Designing a nanobody against a Marinococcus HIT family protein

Target, a HIT family protein from Marinococcus: MMTSCVFCDWSLEPRQHVVIEHDTWAFLQLEEADRKGAVLEGAGVLIPKAHRETVFDLTPEEWHAMHALLQDVYQYMNDHYEPSGYTIGWNSGEIGGQHIRHAHMHVLPRYQDERLAGQGIRYMFKEGRNARALENHIRSLSYREDS

Starting nanobody, numbered sequentially along its chain: QVQLVESGGGSVQAGGSLRLSCAASGNISSIRSMGWFRQAPGKEREGVAALSTSGSYTYYADSVKGRFTVSLDNAKNTVYLQMNSLKPEDTALYYCAASDISLLYYDSFFDLFDYWGQGTQVTVSA

The two are predicted to dock like this:
Amino acid sequence: MMTSCVFCDWSLEPRQHVVIEHDTWAFLQLEEADRKGAVLEGAGVLIPKAHRETVFDLTPEEWHAMHALLQDVYQYMNDHYEPSGYTIGWNSGEIGGQHIRHAHMHVLPRYQDERLAGQGIRYMFKEGRNARALENHIRSLSYREDS
Amino acid sequence: QVQLVESGGGSVQAGGSLRLSCAASGNISSIRSMGWFRQAPGKEREGVAALSTSGSYTYYADSVKGRFTVSLDNAKNTVYLQMNSLKPEDTALYYCAASDISLLYYDSFFDLFDYWGQGTQVTVSA
């Protein structure tokens, strides 16, 4: 029967929070991303409320409406995290790295004091332990090459 | 600190089944995901299966889909890997791992695991 979708029914994952909600889109974060010094601190996703499987299934109206949400997300991120820049992107299809079959755009605020500062989108979608150099955070990091 | 102790490894013939267990202890309240990795001789360690501890998401590598099932018993803080229809290619050292990060929003999440067990050997003979 019906499989559940955490982007269709937001209560299915109690650790996700609706940060900004528009008519046809929402910006969601996991609670752990809002911790100071978290890996990928401030990261979240823009999702269409309708169940579109990939970015290529968005309607033109949805595509245009996303822009308004993205502007609100930019203001929110600047006010809350004060990042120095952003990496934004999509994975489409399982081979492209998409694990949840509901379209979602990643928004990764970037900071001058993070481990991978200055590295572009190619690195950010491959390097999971990108965190800021805060005292508590440095003690908890493990080298990628150690694993 | 979080401690992970695997058990259930061993030798089986192709087509057989094994069930791995991984008991978690210590400061486990911050753990958001758990999973299984494996490393065969001469190969890089690879993710096999993982889940969010909320129960909202599971992941399986393509090579094990339909044959392996990951599950969590929250009352025992124990994650399991049921391995059915085993093949010689499944021979590896299997590691339990845990993270303080949920899997949902991370498309490259296997680098996010901070806590590791010692590993348990699985050997599948032809």
């Amino acid at each position: 029967m019906m499989t559940s979708c955490v982007f269709c029914d937001w209560s299915l994952e109690p650790r996700q929070h609706v940060v900004i909600e528009h008519d046809t889109w929402a910006f969601l974060q996991l609670e752990e991303a809002d911790r100071k010094g978290a890996v990928l601190e401030g990261a979240g996703v823009l999702i269409p409320k309708a169940h579109r499987e990939t970015v290529f299934d968005l309607t033109p109206e949805e595509w245009h409406a996303m822009h308004a949400l993205l502007q609100d997300v930019y203001q929110y991120m600047n006010d809350h995290y004060e990042p120095s820049g952003y990496t934004i992107g999509w994975n489409s299809g399982e081979i492209g790295g998409q694990h949840i079959r509901h379209a979602h755009m990643h928004v990764l605020p970037r900071y001058q004091d993070e481990r991978l500062a200055g590295q572009g989108i190619r690195y950010m979608f491959k390097e999971g332990r990108n965190a800021r150099a805060l005292e508590n955070h440095i003690r908890s990091l493990s080298y990628r090459e150690d694993s | 600190q979080v401690q992970l102790v695997e058990s259930g490894g061993g030798s089986v013939q192709a087509g057989g089944s094994l069930r791995l267990s991984c008991a978690a202890s210590g400061n486990i309240s911050s753990i958001r995901s758990m999973g299984w990795f494996r490393q065969a001789p001469g190969k890089e360690r690879e993710g096999v299966a993982a889940l969010s501890t909320s129960g909202s998401y599971t992941y399986y590598a393509d090579s094990v889909k339909g044959r392996f099932t990951v599950s969590l018993d929250n009352a025992k803080n124990t994650v399991y890997l049921q391995m059915n229809s085993l093949k010689p290619e499944d021979t590896a050292l299997y590691y339990c791992a845990a993270s303080d990060i949920s899997l949902l929003y991370y498309d490259s999440f296997f680098d996010l695991f901070d806590y590791w067990g010692q590993g348990t050997q699985v050997t599948v003979s032809a």

All structures and changes in binding described here are computed predictions, with nothing measured in the lab.

1. What does Y105E do in the binder's CDR3? Prediction: the design ranks far worse than the starting nanobody. Y105 nestles against the target's F7, L28, Q29, L30 and V45 and hydrogen bonds to its Q16. With glutamate there, no reliable binding pose emerges. The likely reason is that a largely hydrophobic pocket loses its ring and is offered a charge that is costly to bury. Y105 stays.

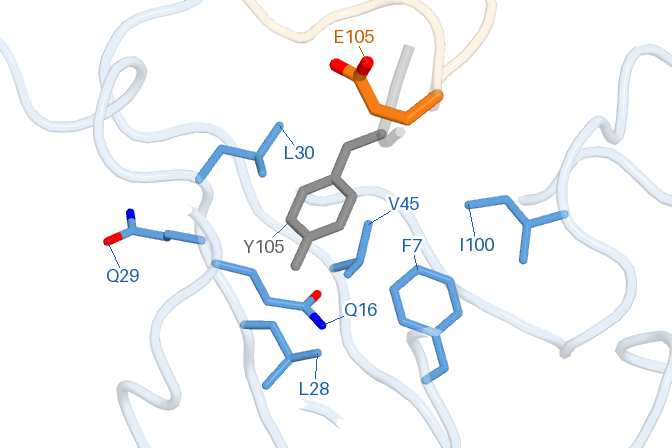
Y105E laid onto the earlier pose near the target's F7, Q16, L28, L30 and V45, with the old side chain gray, the new one orange and target residues blue. Dashes in these pictures mark polar contacts in a single prediction; the discussion ignores those that don't recur across predictions.

2. How does S102Y+D114T, a pair in CDR3, fare? Prediction: it ranks worse than the starting design. The binder's S102 rests against the target's L30 and hydrogen bonds to its E32, while the binder's D114 forms a salt bridge with the target's R129. The variant's pose is too uncertain to read. Tyrosine may crowd a serine-sized space, and threonine gives up the charge pairing, but the effects cannot be separated. Neither is kept.

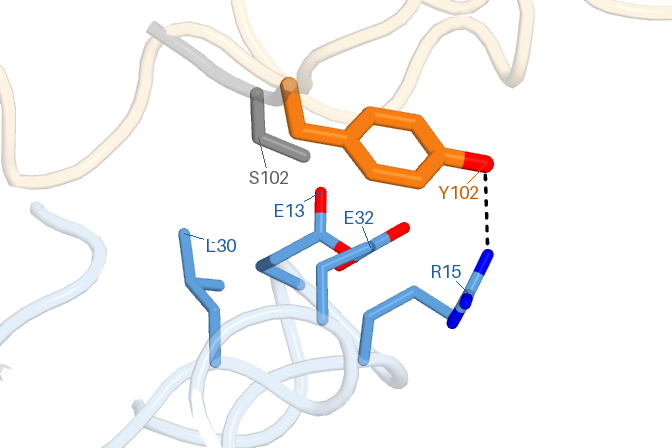
S102Y with the target's E13, R15, L30 and E32.

3. What happens with Y57F in CDR2? Prediction: the ranking is about the same. Phenylalanine leans on the target's H99 just as tyrosine does, and the binder's Y59 now touches that histidine too. The ring seems to make the contact, with little help from the hydroxyl. The starting design remains the best so far.

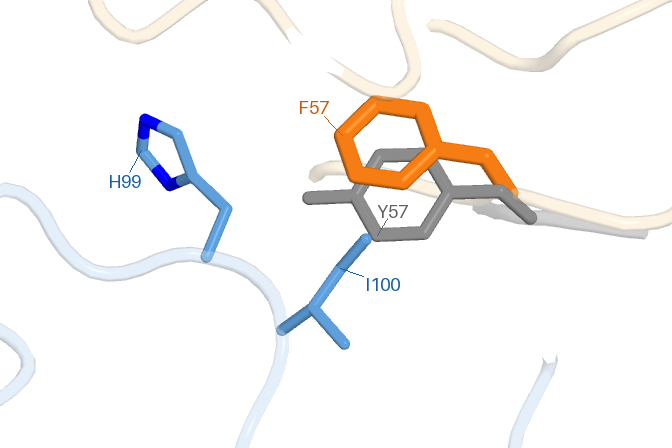
Y57F beside the target's H99 and I100.

4. What about D114Q, late in CDR3? Prediction: this design ranks better. The aspartate's salt bridge to the target's R129 gives way to a glutamine that both hydrogen bonds to the arginine and lies against it. An exposed salt bridge competes with water, so a longer, neutral side chain with a closer fit could plausibly be worth more. D114Q is carried forward in the best design so far.

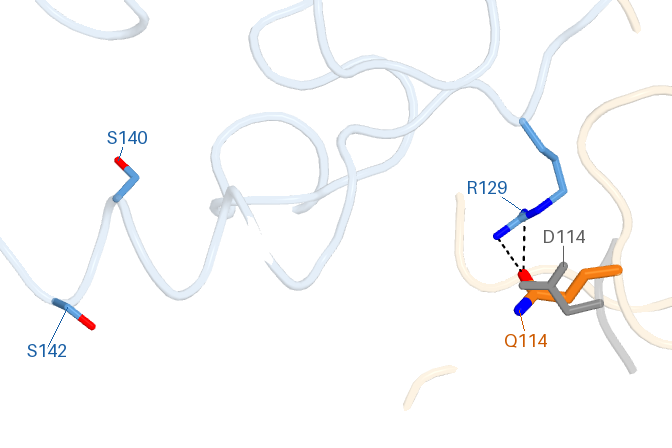
D114Q with the target's R129, S140 and S142.

5. Where does S54N, in CDR2, leave the design? Prediction: it ranks worse than the best design so far. Asparagine keeps the serine's hydrogen bond to the target's E13, but the binder's R32 and T53 lose theirs to the target's R15, and R32 loses its salt bridge to the target's E31. New contacts from the binder's D107 to the target's H99 and H104 apparently do not compensate. The larger side chain may unsettle its neighbours, and S54 stays.

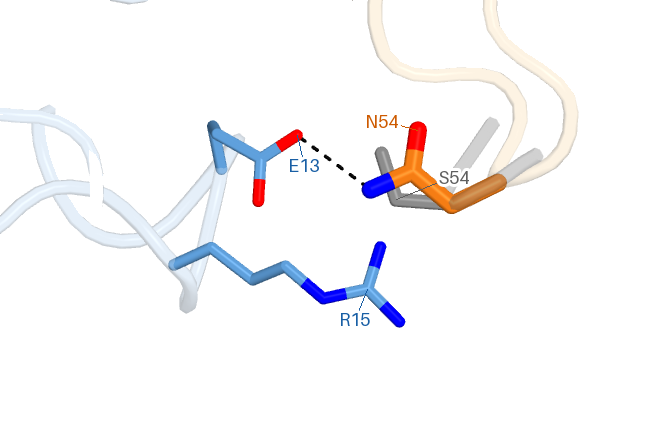
S54N next to the target's E13 and R15.

6. What is the effect of R32G in CDR1? Prediction: the variant ranks worse. The binder's R32 lies along the target's R15, despite their like charges, and forms salt bridges with the target's E31 and E32. Glycine only grazes R15. The binder's S30, I31 and D100 pick up backbone hydrogen bonds with that arginine, but nothing replaces the pairing with the glutamates, which probably explains the drop. R32 is retained.

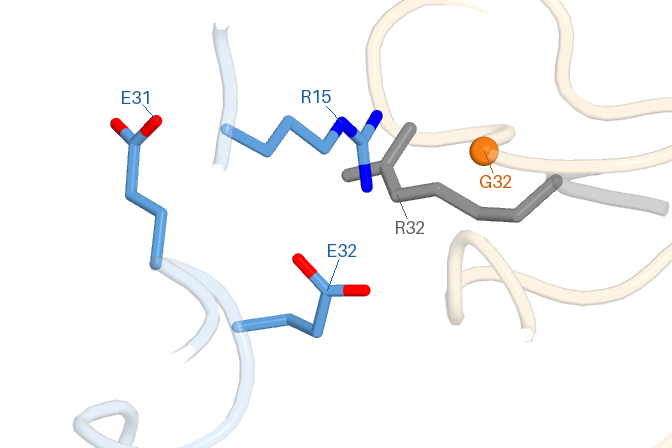
R32G with the target's R15, E31 and E32.

7. How does CDR2 respond to S56D? Prediction: the design ranks far worse. The binder's S56 touches the target's E13 and hydrogen bonds to it. With aspartate the pose shifts, leaving this position a backbone-to-backbone hydrogen bond with the target's L12. The binder's S52 takes up a bond to E13, while its R32 and T53 lose theirs to the target's R15. Repulsion from E13 is a plausible cause, as is a poorer fit than serine's. The mutation is dropped.

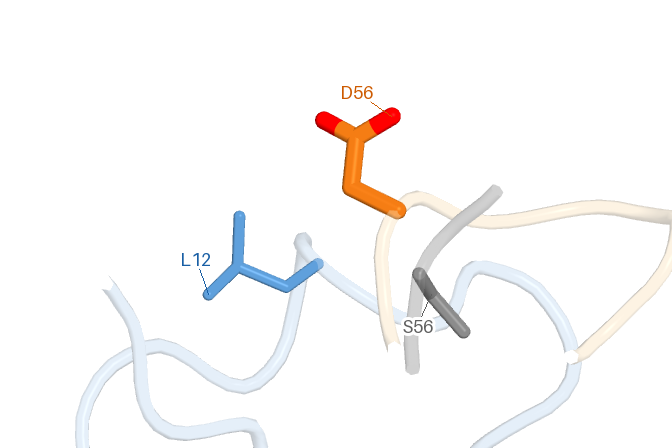
S56D near the target's L12, with the old binder laid onto the new pose.

8. What comes of S56I+L104M, in CDR2 and CDR3? Prediction: the pair ranks far worse, and no dependable pose is found. Isoleucine cannot make the serine's hydrogen bond to the target's E13. Methionine is still hydrophobic, but lacks the branched shape that the binder's L104 sets against the target's V6, E13 and I100. Either mutation could be responsible, and both are discarded.

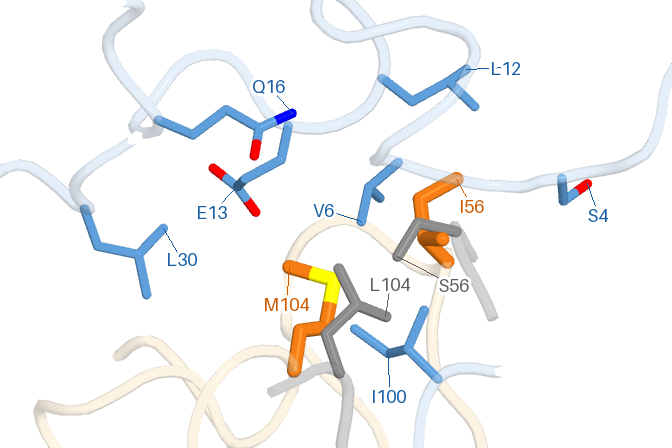
S56I+L104M among the target's V6, L12, E13, L30 and I100.

9. How do the CDR3 neighbours D107N+S108D work out? Prediction: together they rank better than the best design so far. The binder's D107 hydrogen bonds to the target's N91 and H106, whereas N107 bonds to the backbone of the target's G97 and rests on its H99. The binder's S108 hardly reaches the target's F125, but D108 sits against it. Nearby, the binder's Y106 meets the target's H106, and its D111 bonds to the backbone of the target's G128, although its I101 and S102 slip off the target's V39 and L30. Moving the negative charge along by one residue may let the loop seat more favorably, but neither mutation can take the credit alone. Both join D114Q in the new best design.

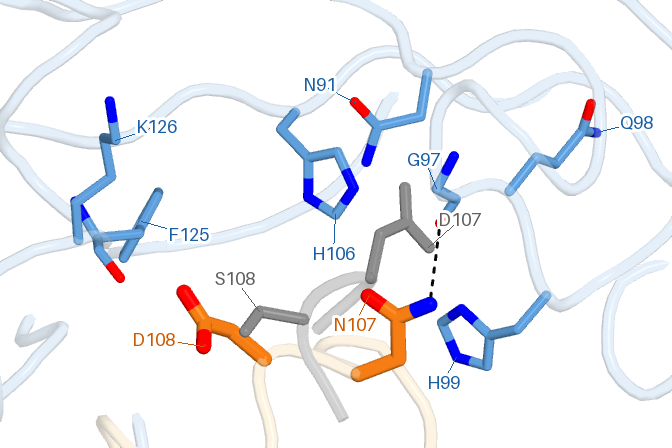
D107N+S108D with the target's N91, G97, H99, H106 and F125.

10. What does Y57W+N107F, across CDR2 and CDR3, bring? Prediction: it ranks worse. Tryptophan loses the tyrosine's contact with the target's H99 and finds no lasting partner. F107 still touches H99 but gives up the asparagine's hydrogen bond to the target's G97, and the binder's D108 leaves the target's F125. Extra bulk around this histidine seems unhelpful, though either mutation could account for the loss. Y57 and N107 stay.

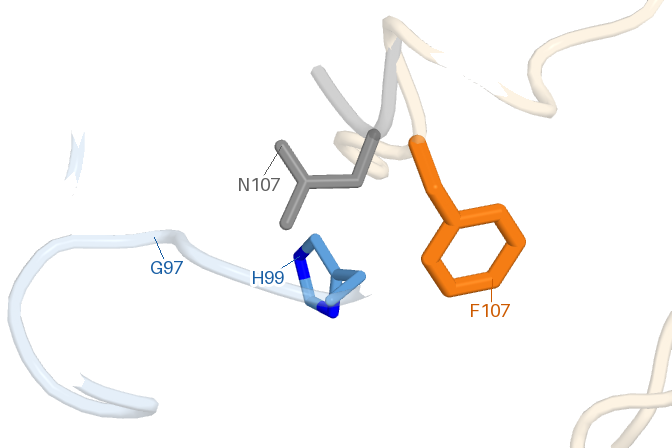
N107F beside the target's G97 and H99.

11. What follows from T53V+S102Y, in CDR2 and CDR3? Prediction: this design ranks far worse. Valine has threonine's shape but no hydroxyl to maintain its hydrogen bond to the target's R15. Tyrosine adds bulk where the binder's S102 makes a backbone hydrogen bond with the target's E32. As in design 2, the pose is unresolved, which casts suspicion on the shared S102Y without isolating it. Neither mutation goes forward.

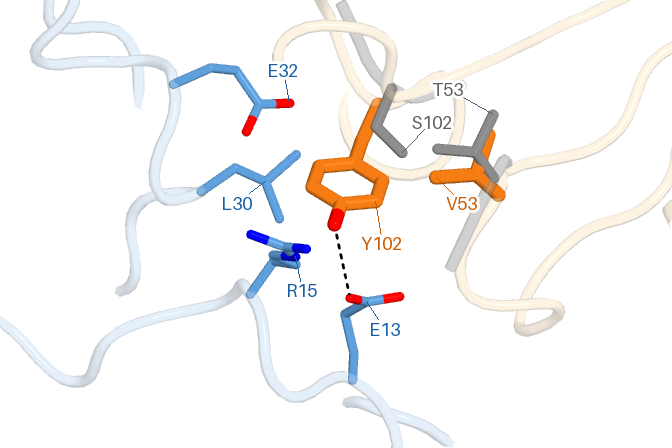
T53V+S102Y with the target's E13, R15, L30 and E32.

12. How does S54A+D100G, also in CDR2 and CDR3, compare? Prediction: it ranks worse than the best design so far. Alanine loses the serine's hydrogen bond to the target's E13. The binder's D100, though close to the target's acidic E135, forms salt bridges with its R35 and R129, and glycine keeps only a backbone hydrogen bond to R35. The binder's D108 and D111 also let go of the target's F125 and G128. Both mutations remove polar contacts, so both may contribute, and neither is kept.

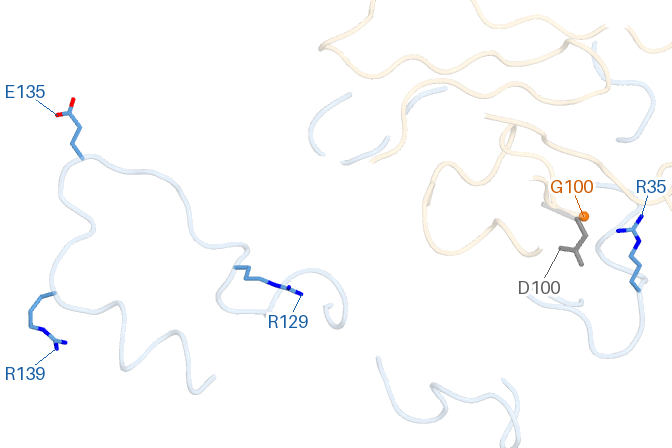
D100G with the target's R35, R129, E135 and R139.

13. What does L104F do in the middle of CDR3? Prediction: the ranking is far worse. The binder's L104 fits against the target's V6, E13 and I100 and makes a backbone hydrogen bond with its H99. Phenylalanine yields no trustworthy pose. Being hydrophobic is apparently not enough here, perhaps because a broad, flat ring cannot fit the space that leucine fills. L104 stays.

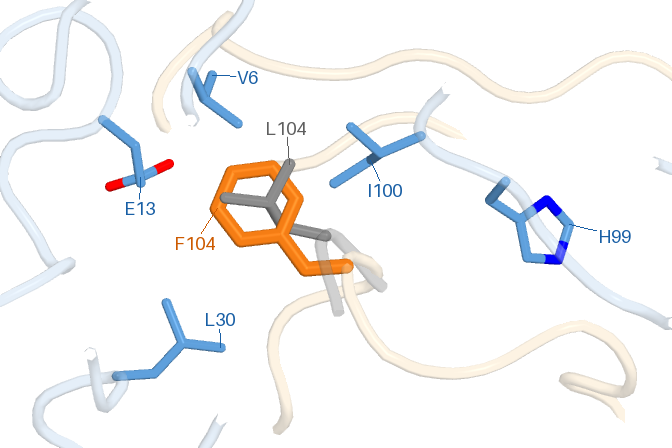
L104F among the target's V6, E13, L30, H99 and I100.

14. What happens with T53E in CDR2? Prediction: the design ranks worse. The threonine's hydrogen bond to the target's R15 becomes a salt bridge, which looks attractive on paper. Elsewhere, however, the binder's D108 and D111 lose contacts with the target's F125 and G128, and its D111 ends up near the target's like-charged E127. The contacts do not show why a CDR2 mutation disturbs CDR3. T53 is retained.

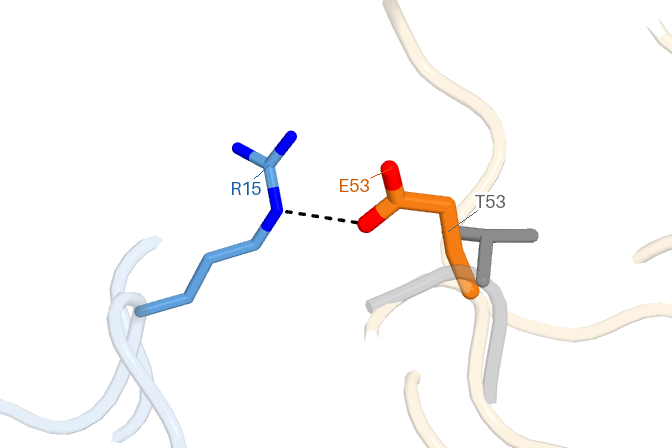
T53E beside the target's R15.

15. How does S56N+D100N, in CDR2 and CDR3, turn out? Prediction: it ranks far worse, with no convincing pose. Asparagine is bulkier than the serine that sits against the target's E13, and at binder position 100 it removes the charge that pairs with the target's R35 and R129. The effects are entangled, but every design that replaces S56 has ranked far worse, suggesting that size matters there as well as charge. Both mutations are set aside.

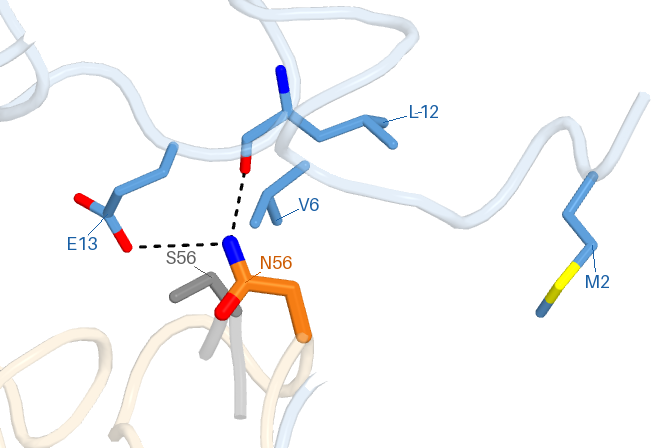
S56N near the target's M2, V6, L12 and E13.

16. What is the result of L104S in CDR3? Prediction: the variant ranks far worse, and its placement on the target is uncertain. Serine is small and polar, so it probably cannot cover the target's V6 and I100 as leucine does. Taken with L104F, this suggests the site needs both a hydrophobic side chain and a particular shape. L104 is kept.

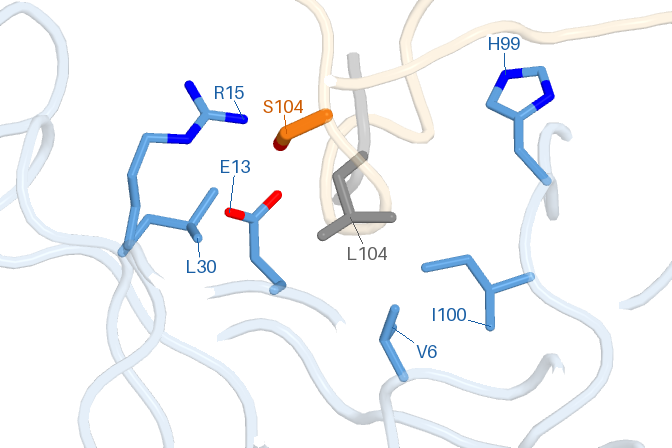
L104S with the target's V6, E13, L30, H99 and I100.

The best design overall is design 9, which carries D107N+S108D+D114Q. It ranks far better than the starting nanobody in predicted binding, and its modelled interface is moderately confident.

Final sequence: QVQLVESGGGSVQAGGSLRLSCAASGNISSIRSMGWFRQAPGKEREGVAALSTSGSYTYYADSVKGRFTVSLDNAKNTVYLQMNSLKPEDTALYYCAASDISLLYYNDFFDLFQYWGQGTQVTVSA

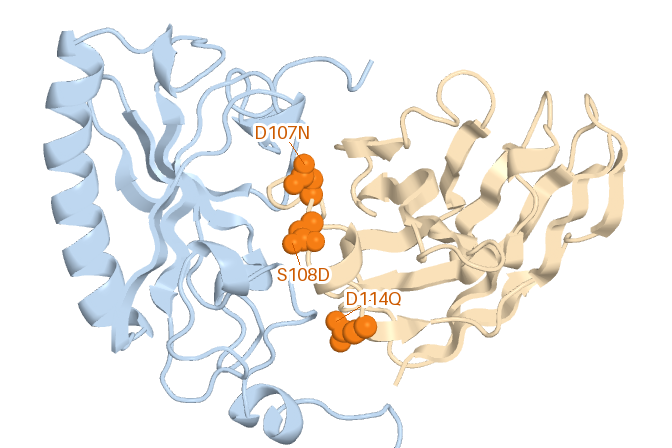
The final complex, with the target pale blue, the binder pale orange and the side chains that differ from the start shown as orange spheres.

So what does this target want from a binder? The predictions favor a hydrophobic anchor in CDR3, with Y105 in the pocket around the target's F7, L28, L30 and V45, and L104 against its V6 and I100. They argue against an acid at the first position, and against either a ring or a small polar residue at the second.

Around that anchor, the predictions favor small hydroxyl side chains in CDR2: the binder's T53 facing the target's R15, and its S54 and S56 facing the target's E13. A ring the size of tyrosine or phenylalanine suits binder position 57, against the target's H99. The binder's R32 is best kept for the target's E31 and E32. Its D100, between the target's R35 and R129, and its small S102 also look worth keeping, though both were changed only in pairs.

The predicted gains lie later in CDR3, with N107 and D108 together near the target's G97, H99 and F125, and a neutral Q114 along its R129. Avoid adding bulk at the small polar positions, and do not assume that a salt bridge helps: here one design ranks better after giving one up, and another ranks worse after gaining one.